# Fitting a helical minibinder to Yarrowia YALI0E09427p

The site on YALI0E09427p, a protein from Yarrowia, posed a problem of mixed chemistry. Its helices offered methionine, isoleucine and proline alongside charged side chains, with polar loops nearby. A binder had to cover the nonpolar surface without stranding polar groups away from water.

Target sequence, possibly one domain of the protein: MTITDLHSLGEFEEAIKSEELTVIKFSTKTCIPCKMIAPVYEKYSKAYKGAKYYNCDSEELVEVASMVPVSSVPTFALYKNGEIVLIVSGNGADPRKLRSGIRKYAAKDETKKPRPVTNGIKKRRRPKKIT

Starting minibinder, 67 residues: QSEEAKMRIKKRFEEILKKEGFDSDDKIELIQFLAEGAYDSGKFSEEELVELFKQYVKQVIEKEKNQ

Here is the predicted structure of the unmutated complex.
């Protein structure tokens, strides 16, 4: 999945209202730790499909940065349903804490992976229990 | 191999940190994890990562001087 750049307060407000996890990376153009962590962030965006991933330049979108708030870069803000569920910041923002947060709040992809076909055997579903 | 390059990057980062007085185990681990991921991405060469890290350390030193 690609990471989407936020260009306005309106886009930020729409992104954070999602029931699906919204992950926002706050950065600036001159931030060296932001450059180094960017590939790890991209890796996570491809590995954990149960979330939407965004970039926000905190110098371009000052009112957005103040709302979170962003006090240092990089900062990752994780939102669900318009509310912060986790902020990862300080000392270059630990990507291990980011991964753990994404894994915790992202919807699991309960994909319908094909099972190996068994010749001549029909699978039966168990009835759901009602309690 | 790429594993040898990552070990070299880790060592080079640790040497820079120790030289500048950044001797925290947590910071060393964080930088190692960043460097491995950045290198594996193919977006950065070993030399580019070392140069970026040197620039970062320089920025930290300048920030401390401009109190």
């Amino acid at each position: 999945m690609t990471i989407t750049d936020l260009h306005s307060l309106g886009e930020f407000e729409e992104a954070i209202k999602s029931e699906e996890l919204t992950v926002i990376k706050f950065s600036t153009k001159t931030c060296i730790p932001c450059k180094m962590i960017a590939p790890v962030y991209e890796k996570y965006s491809k590995a954990y499909k149960g979330a939407k991933y965004y970039n926000c330049d905190s110098e371009e979108l000052v009112e957005v940065a103040s709302m979170v708030p962003v006090s240092s870069v990089p900062t990752f803000a994780l939102y669900k349903n318009g509310e912060i569920v986790l902020i990862v910041s300080g000392n270059g923002a630990d990507p291990r804490k980011l991964r753990s947060g994404i894994r915790k709040y992202a919807a699991k992809d309960e994909t319908k992976k094909p099972r190996p076909v068994t010749n001549g055997i029909k699978k039966r579903r168990r009835p759901k229990k009602i309690t | 191999q790429s594993e040898e390059a990552k070990m070299r990057i880790k060592k080079r980062f640790e040497e820079i940190l120790k030289k500048e007085g950044f001797d925290s185990d947590d910071k060393i681990e964080l930088i190692q994890f960043l460097a491995e991921g950045a290198y594996d991405s193919g977006k950065f060469s070993e030399e580019e990562l070392v140069e970026l890290f040197k620039q970062y350390v320089k920025q930290v030193i300048e920030k401390e001087k401009n109190q």

All structures and binding effects here were computed, so they are plausible estimates rather than measurements. Each step mutated the running best, initially the starting design.

## Step 1: L34K and F44I

Binder Leu34, on helix 2, lay against target Met36, Ile37 and Pro95, while Phe44, in the following loop, covered target Pro39. Predicted binding went down sharply, and no reliable complex emerged. A charge among nonpolar residues was a likely cause, although neither mutation was tested alone.

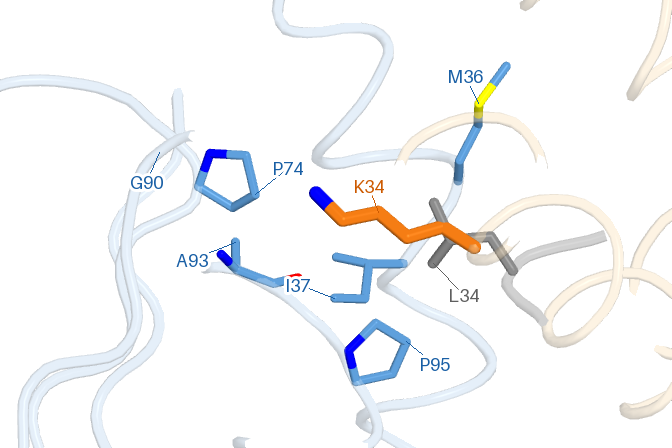
L34K near target Met36, Ile37 and Pro95, with the old side chain gray, the new one orange and target residues blue. In every panel, a dashed line is a polar contact in that particular model; the description keeps to bonds found in a majority of the models.

## Step 2: L52F

Leu52, on binder helix 3, rested on target Ile32 and Met36. The variant was predicted to be strongly affinity-lowering. It could not be placed with confidence, perhaps because a rigid ring did not fit the leucine's space.

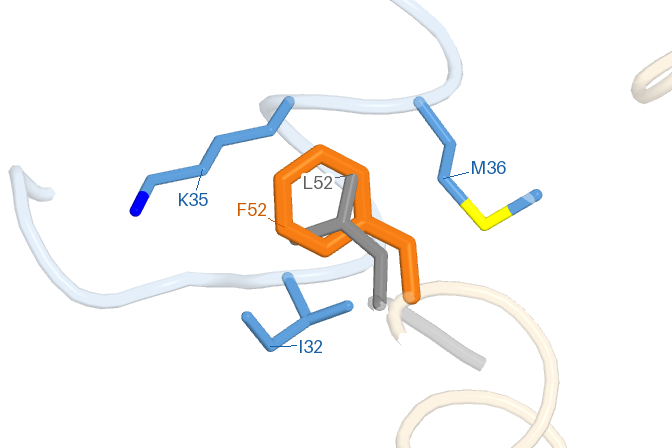
L52F beside target Ile32, Lys35 and Met36.

## Step 3: Q59D

Further along helix 3, Gln59 only grazed target Thr30 and Ile32. With aspartate present, the binder's modelled hold loosened. Its position became uncertain, and the shorter, charged side chain may have been a poorer partner for this edge of the site.

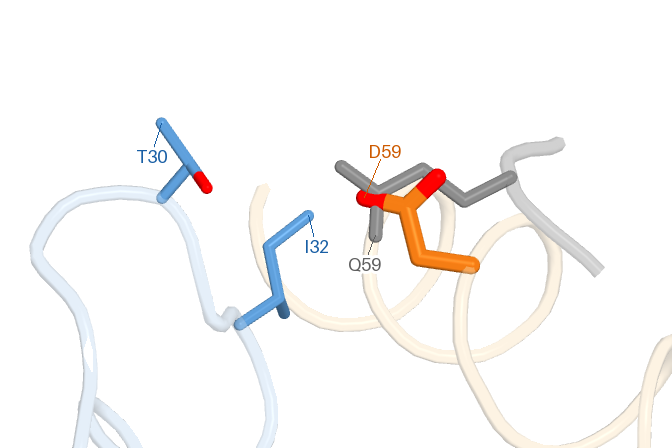
Q59D laid onto the earlier pose, near target Thr30 and Ile32.

## Step 4: F13D and K27Q

Binder Phe13, on helix 1, contacted target Met36, and Lys27, on helix 2, brushed target Asn91. Where both mutations were made, computed affinity fell steeply, leaving no dependable arrangement. Aspartate was probably a poor cover for methionine, but K27Q could have contributed.

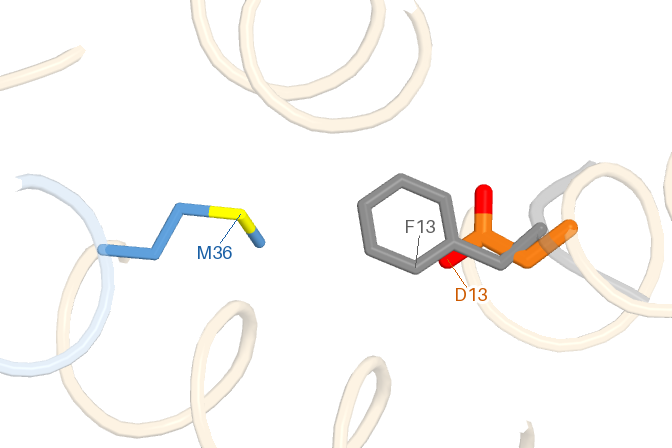
F13D laid onto the earlier pose, beside target Met36.

## Step 5: A38V and F44W

Ala38, on binder helix 2, just reached target Met36 and Val40, and the loop's Phe44 sat on target Pro39. Introduced together, the mutations compromised predicted affinity.

Val38 pressed against target Met36, but Trp44 only skimmed Lys35 and Pro39. Elsewhere, binder Asp26 gained a salt bridge to target Arg96, binder Leu30 met the same arginine, and binder Tyr56 reached target Met36, while binder Leu34 lost target Ile37. Weaker packing at Pro39 and Ile37 may have outweighed these gains.

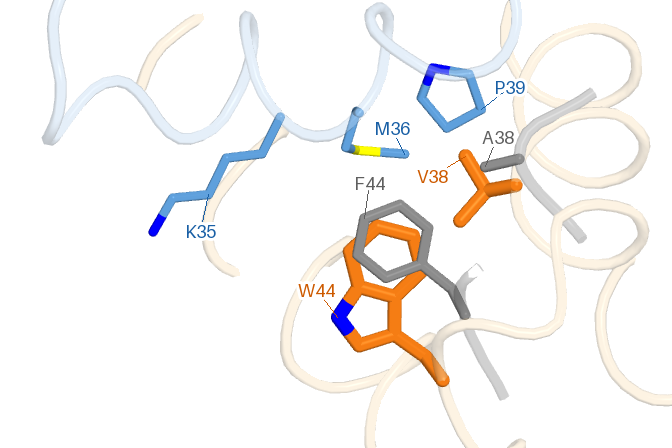
F44W and A38V with target Lys35, Met36 and Pro39.

## Step 6: K27M and K43L

Binder Lys27 lightly touched target Asn91, and Lys43, in the loop, formed a salt bridge with target Glu42. If tested, this variant would be expected to finish far behind the running best. No convincing complex formed. Leucine could not pair with glutamate, a plausible cost, though one inseparable from the loss of Lys27.

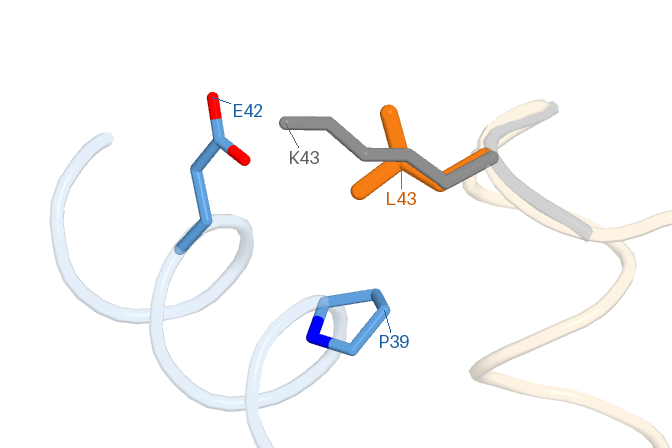
K43L laid onto the earlier pose, near target Pro39 and Glu42.

## Step 7: Y56R

Tyr56, on binder helix 3, lay across target Ile32 and Pro33. Predicted binding dropped a long way, and the docking was unresolved. A flexible, charged arginine presumably could not replace an aromatic face against these nonpolar residues.

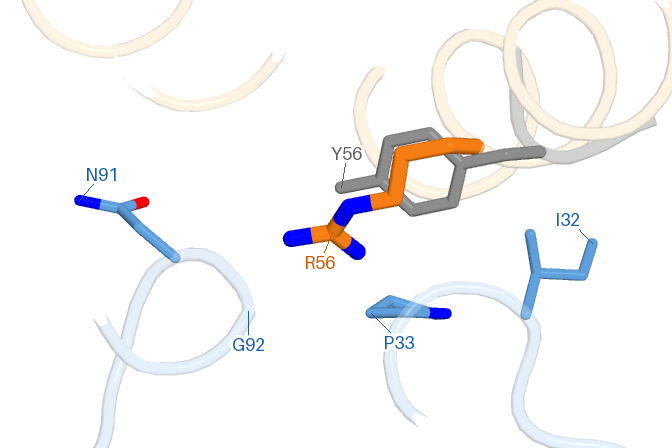
Y56R with target Ile32, Pro33, Asn91 and Gly92.

## Step 8: K27I and F33M

On binder helix 2, Lys27 grazed target Asn91 and Phe33 leaned on target Pro95 and Arg96. The calculation classed the pair as strongly affinity-lowering and gave no trustworthy placement. Losing the ring may have mattered, but every variant lacking Lys27 also fared very badly, so the cause stayed ambiguous.

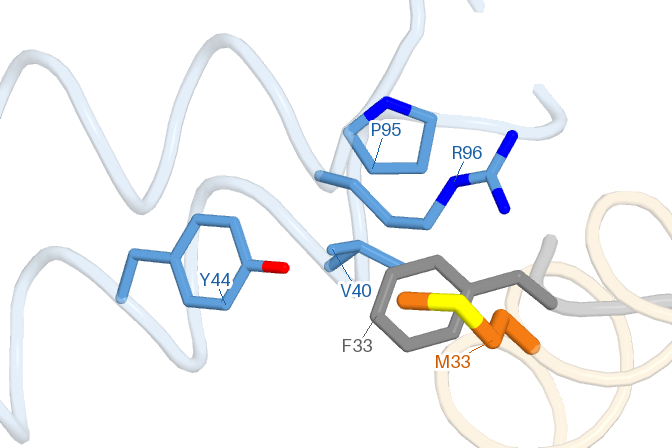
F33M among target Val40, Tyr44, Pro95 and Arg96.

## Step 9: Y56F

This mutation removed only the hydroxyl from binder Tyr56, which covered target Ile32 and Pro33. With phenylalanine there, the predicted grip weakened, though less than with arginine. The binding mode was again uncertain. Both ring and hydroxyl seemed to matter, but the contacts did not explain the hydroxyl's role.

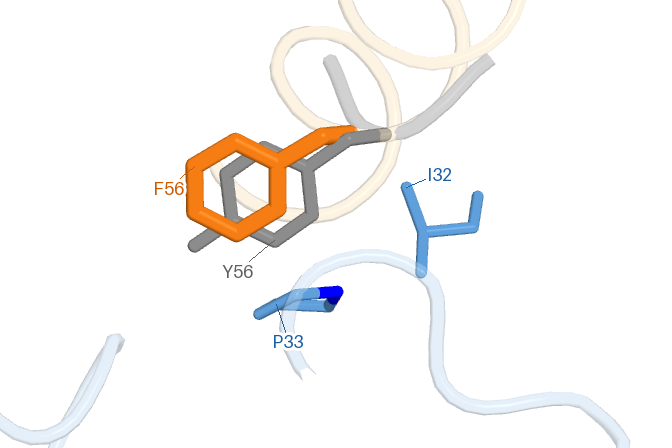
Y56F beside target Ile32 and Pro33.

## Step 10: F33W

Binder Phe33 contacted target Pro95 and Arg96. Where it became tryptophan, modelled affinity was roughly preserved, and the mutation was not carried forward. Trp33 kept target Arg96 and exchanged Pro95 for Asp94, suggesting room for a larger ring but little benefit from one.

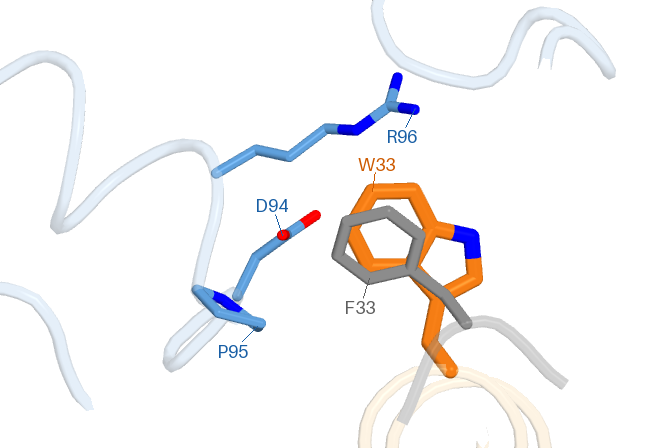
F33W near target Asp94, Pro95 and Arg96, with the old binder laid onto the new pose.

## Step 11: K10M and Q55E

Binder Lys10, on helix 1, had no persistent target contact, and Gln55, on helix 3, just reached target Ile32. Together the mutations gave a lower predicted affinity and no well-defined complex. A carboxylate beside isoleucine might have been unfavorable, but such sparse contacts explained little.

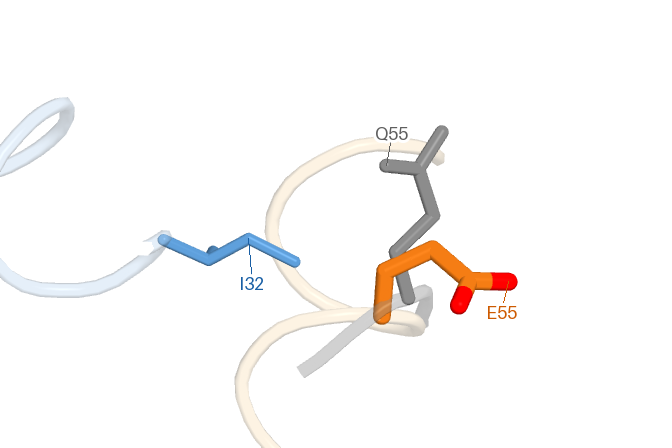
Q55E laid onto the earlier pose, beside target Ile32.

## Step 12: F13W

Binder Phe13 rested against target Met36. In a test, the tryptophan variant would be expected to trail the running best by a wide margin. It found no reliable placement. Taken with the earlier aspartate variant, this suggested a position needing a nonpolar side chain of limited size.

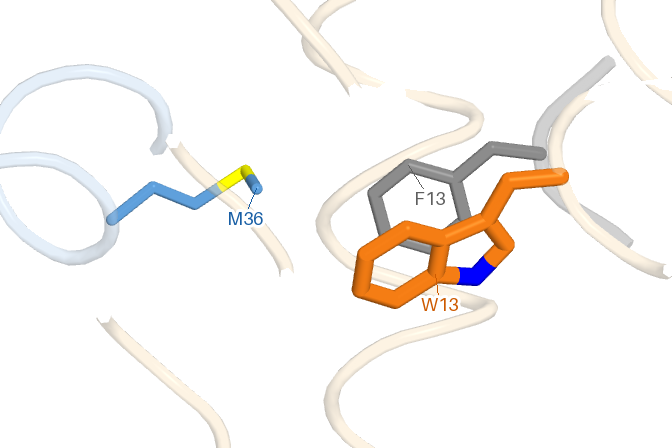
F13W beside target Met36.

## Step 13: L52P

Binder Leu52 bridged target Ile32 and Met36. Computed binding went down greatly, with no credible docking. Proline probably disturbed helix 3 and, like phenylalanine, failed to reproduce the leucine's shape.

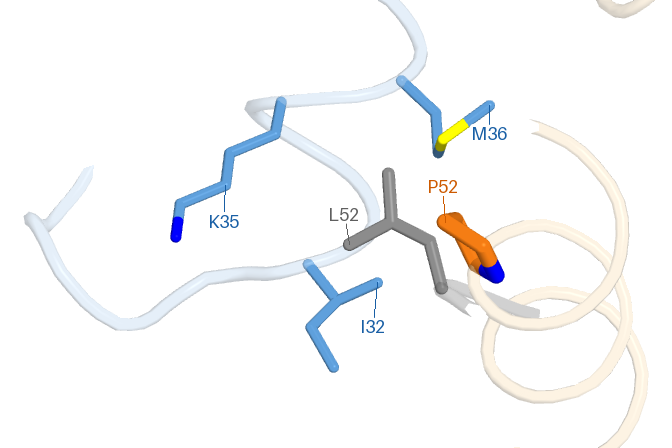
L52P with target Ile32, Lys35 and Met36.

## Step 14: D26P and L30S

Early in binder helix 2, Asp26 skimmed target Arg96, and Leu30 lay on target Asp94 and Pro95. The pair was predicted to be affinity-enhancing and became the running best.

Ser30 settled against target Asn91 and hydrogen-bonded to its backbone, while Pro26 brushed the same residue. A small hydroxyl side chain plausibly suited this polar loop better than leucine, and proline is often comfortable near the start of a helix. Neither mutation could be credited alone.

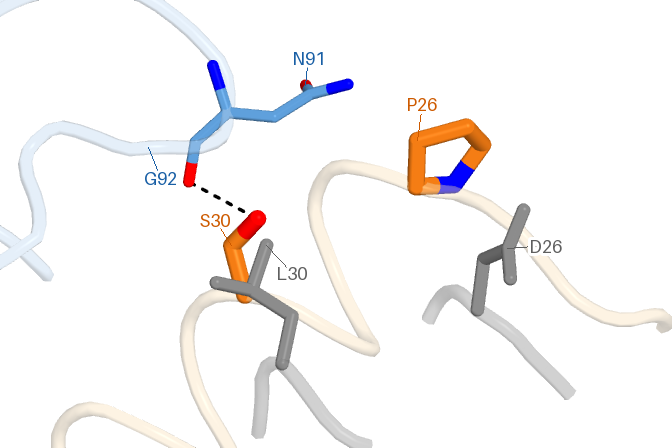
L30S and D26P near target Asn91 and Gly92, with the old binder laid onto the new pose.

## Step 15: G37F

Gly37, on binder helix 2, made only glancing contact with target Val40. With phenylalanine present, the modelled hold tightened greatly, and G37F joined D26P and L30S in the running best.

The new ring lay against target Pro95 and Arg96, while binder Phe33 gave up Pro95. It probably filled space that glycine had left empty, covering the proline ring and the arginine's long side chain. Replacing glycine may also have steadied the helix.

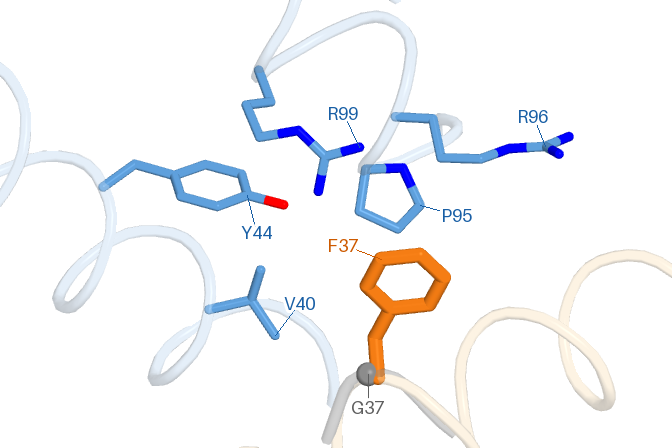
G37F among target Val40, Tyr44, Pro95, Arg96 and Arg99.

## Step 16: S41T

Ser41, late in binder helix 2, sat against target Pro39. Where threonine replaced it, predicted affinity held about level, so serine stayed. Thr41 kept Pro39 and added target Val40, an extra contact that apparently bought little.

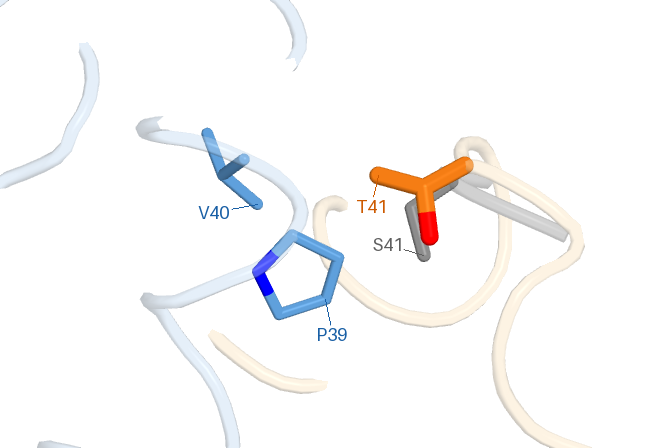
S41T beside target Pro39 and Val40.

## Step 17: F37D

Binder Phe37 covered target Pro95 and Arg96. Introducing aspartate reduced the computed affinity. Asp37 scarcely reached target Val40 and Pro95, and binder Leu52 lost target Met36. No salt bridge to Arg96 appeared, suggesting that this spot rewarded nonpolar coverage more than an opposite charge.

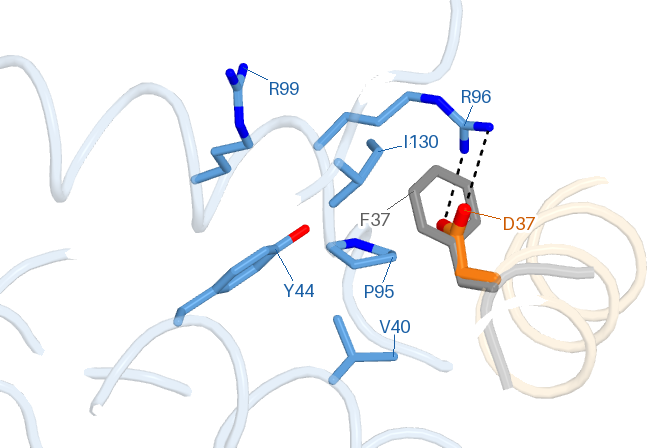
F37D with target Val40, Tyr44, Pro95, Arg96 and Arg99.

## Step 18: F37I and A38F

Binder Phe37 lay on target Pro95 and Arg96, and its neighbor Ala38 now nestled against target Met36. If tested, the pair would be expected to come out far behind the running best. No dependable complex was obtained. Isoleucine may have covered less surface than the ring, or Phe38 may have crowded Met36, but their effects were not separated.

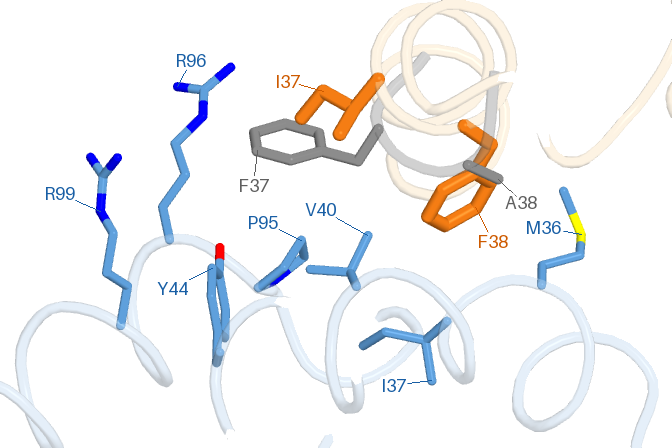
F37I and A38F among target Met36, Ile37, Val40, Pro95 and Arg96.

## The final design: D26P, L30S and G37F

The best design came from step 15. It had a confidently modelled interface and was predicted to bind far better than the start.

Final sequence: QSEEAKMRIKKRFEEILKKEGFDSDPKIESIQFLAEFAYDSGKFSEEELVELFKQYVKQVIEKEKNQ

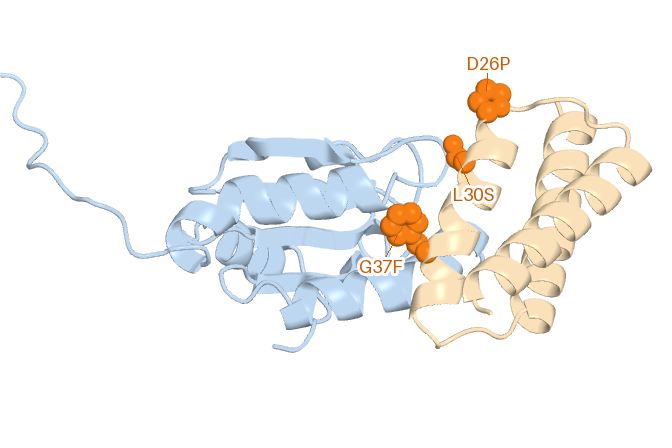
The final complex, with the target pale blue, the binder pale orange and side chains that differ from the start as orange spheres.

## What this target wants from a binder

The predictions favored closely fitted nonpolar side chains around target Ile32, Pro33 and Met36. Binder Ile31, Leu34, Ala38, Leu49, Leu52 and Tyr56 covered this patch, with Leu34 also reaching target Ile37 and Pro95. Binder Ser41, Lys43 and Phe44 surrounded target Pro39, the lysine no longer making its original salt bridge.

The clearest gain came from an aromatic ring at binder position 37, against target Pro95 and Arg96. Nearby position 33 accepted phenylalanine or tryptophan, at least before that ring was added. At the target's loops, the favored design used neutral polar side chains, with binder Ser30 and Gln59 hydrogen-bonding to the backbones of target Asn91 and Thr30, respectively.

The predictions disfavored larger rings at binder positions 13 and 52, proline at 52, aspartate at 37 or 59, and either replacement of Tyr56. Paired mutations argued more tentatively against charge at 13, 34 or 55, bulk at 38, and replacing Lys27, Lys43 or Phe44. Overall, they favored adding bulk where the interface had room and keeping side-chain shape where it already fitted.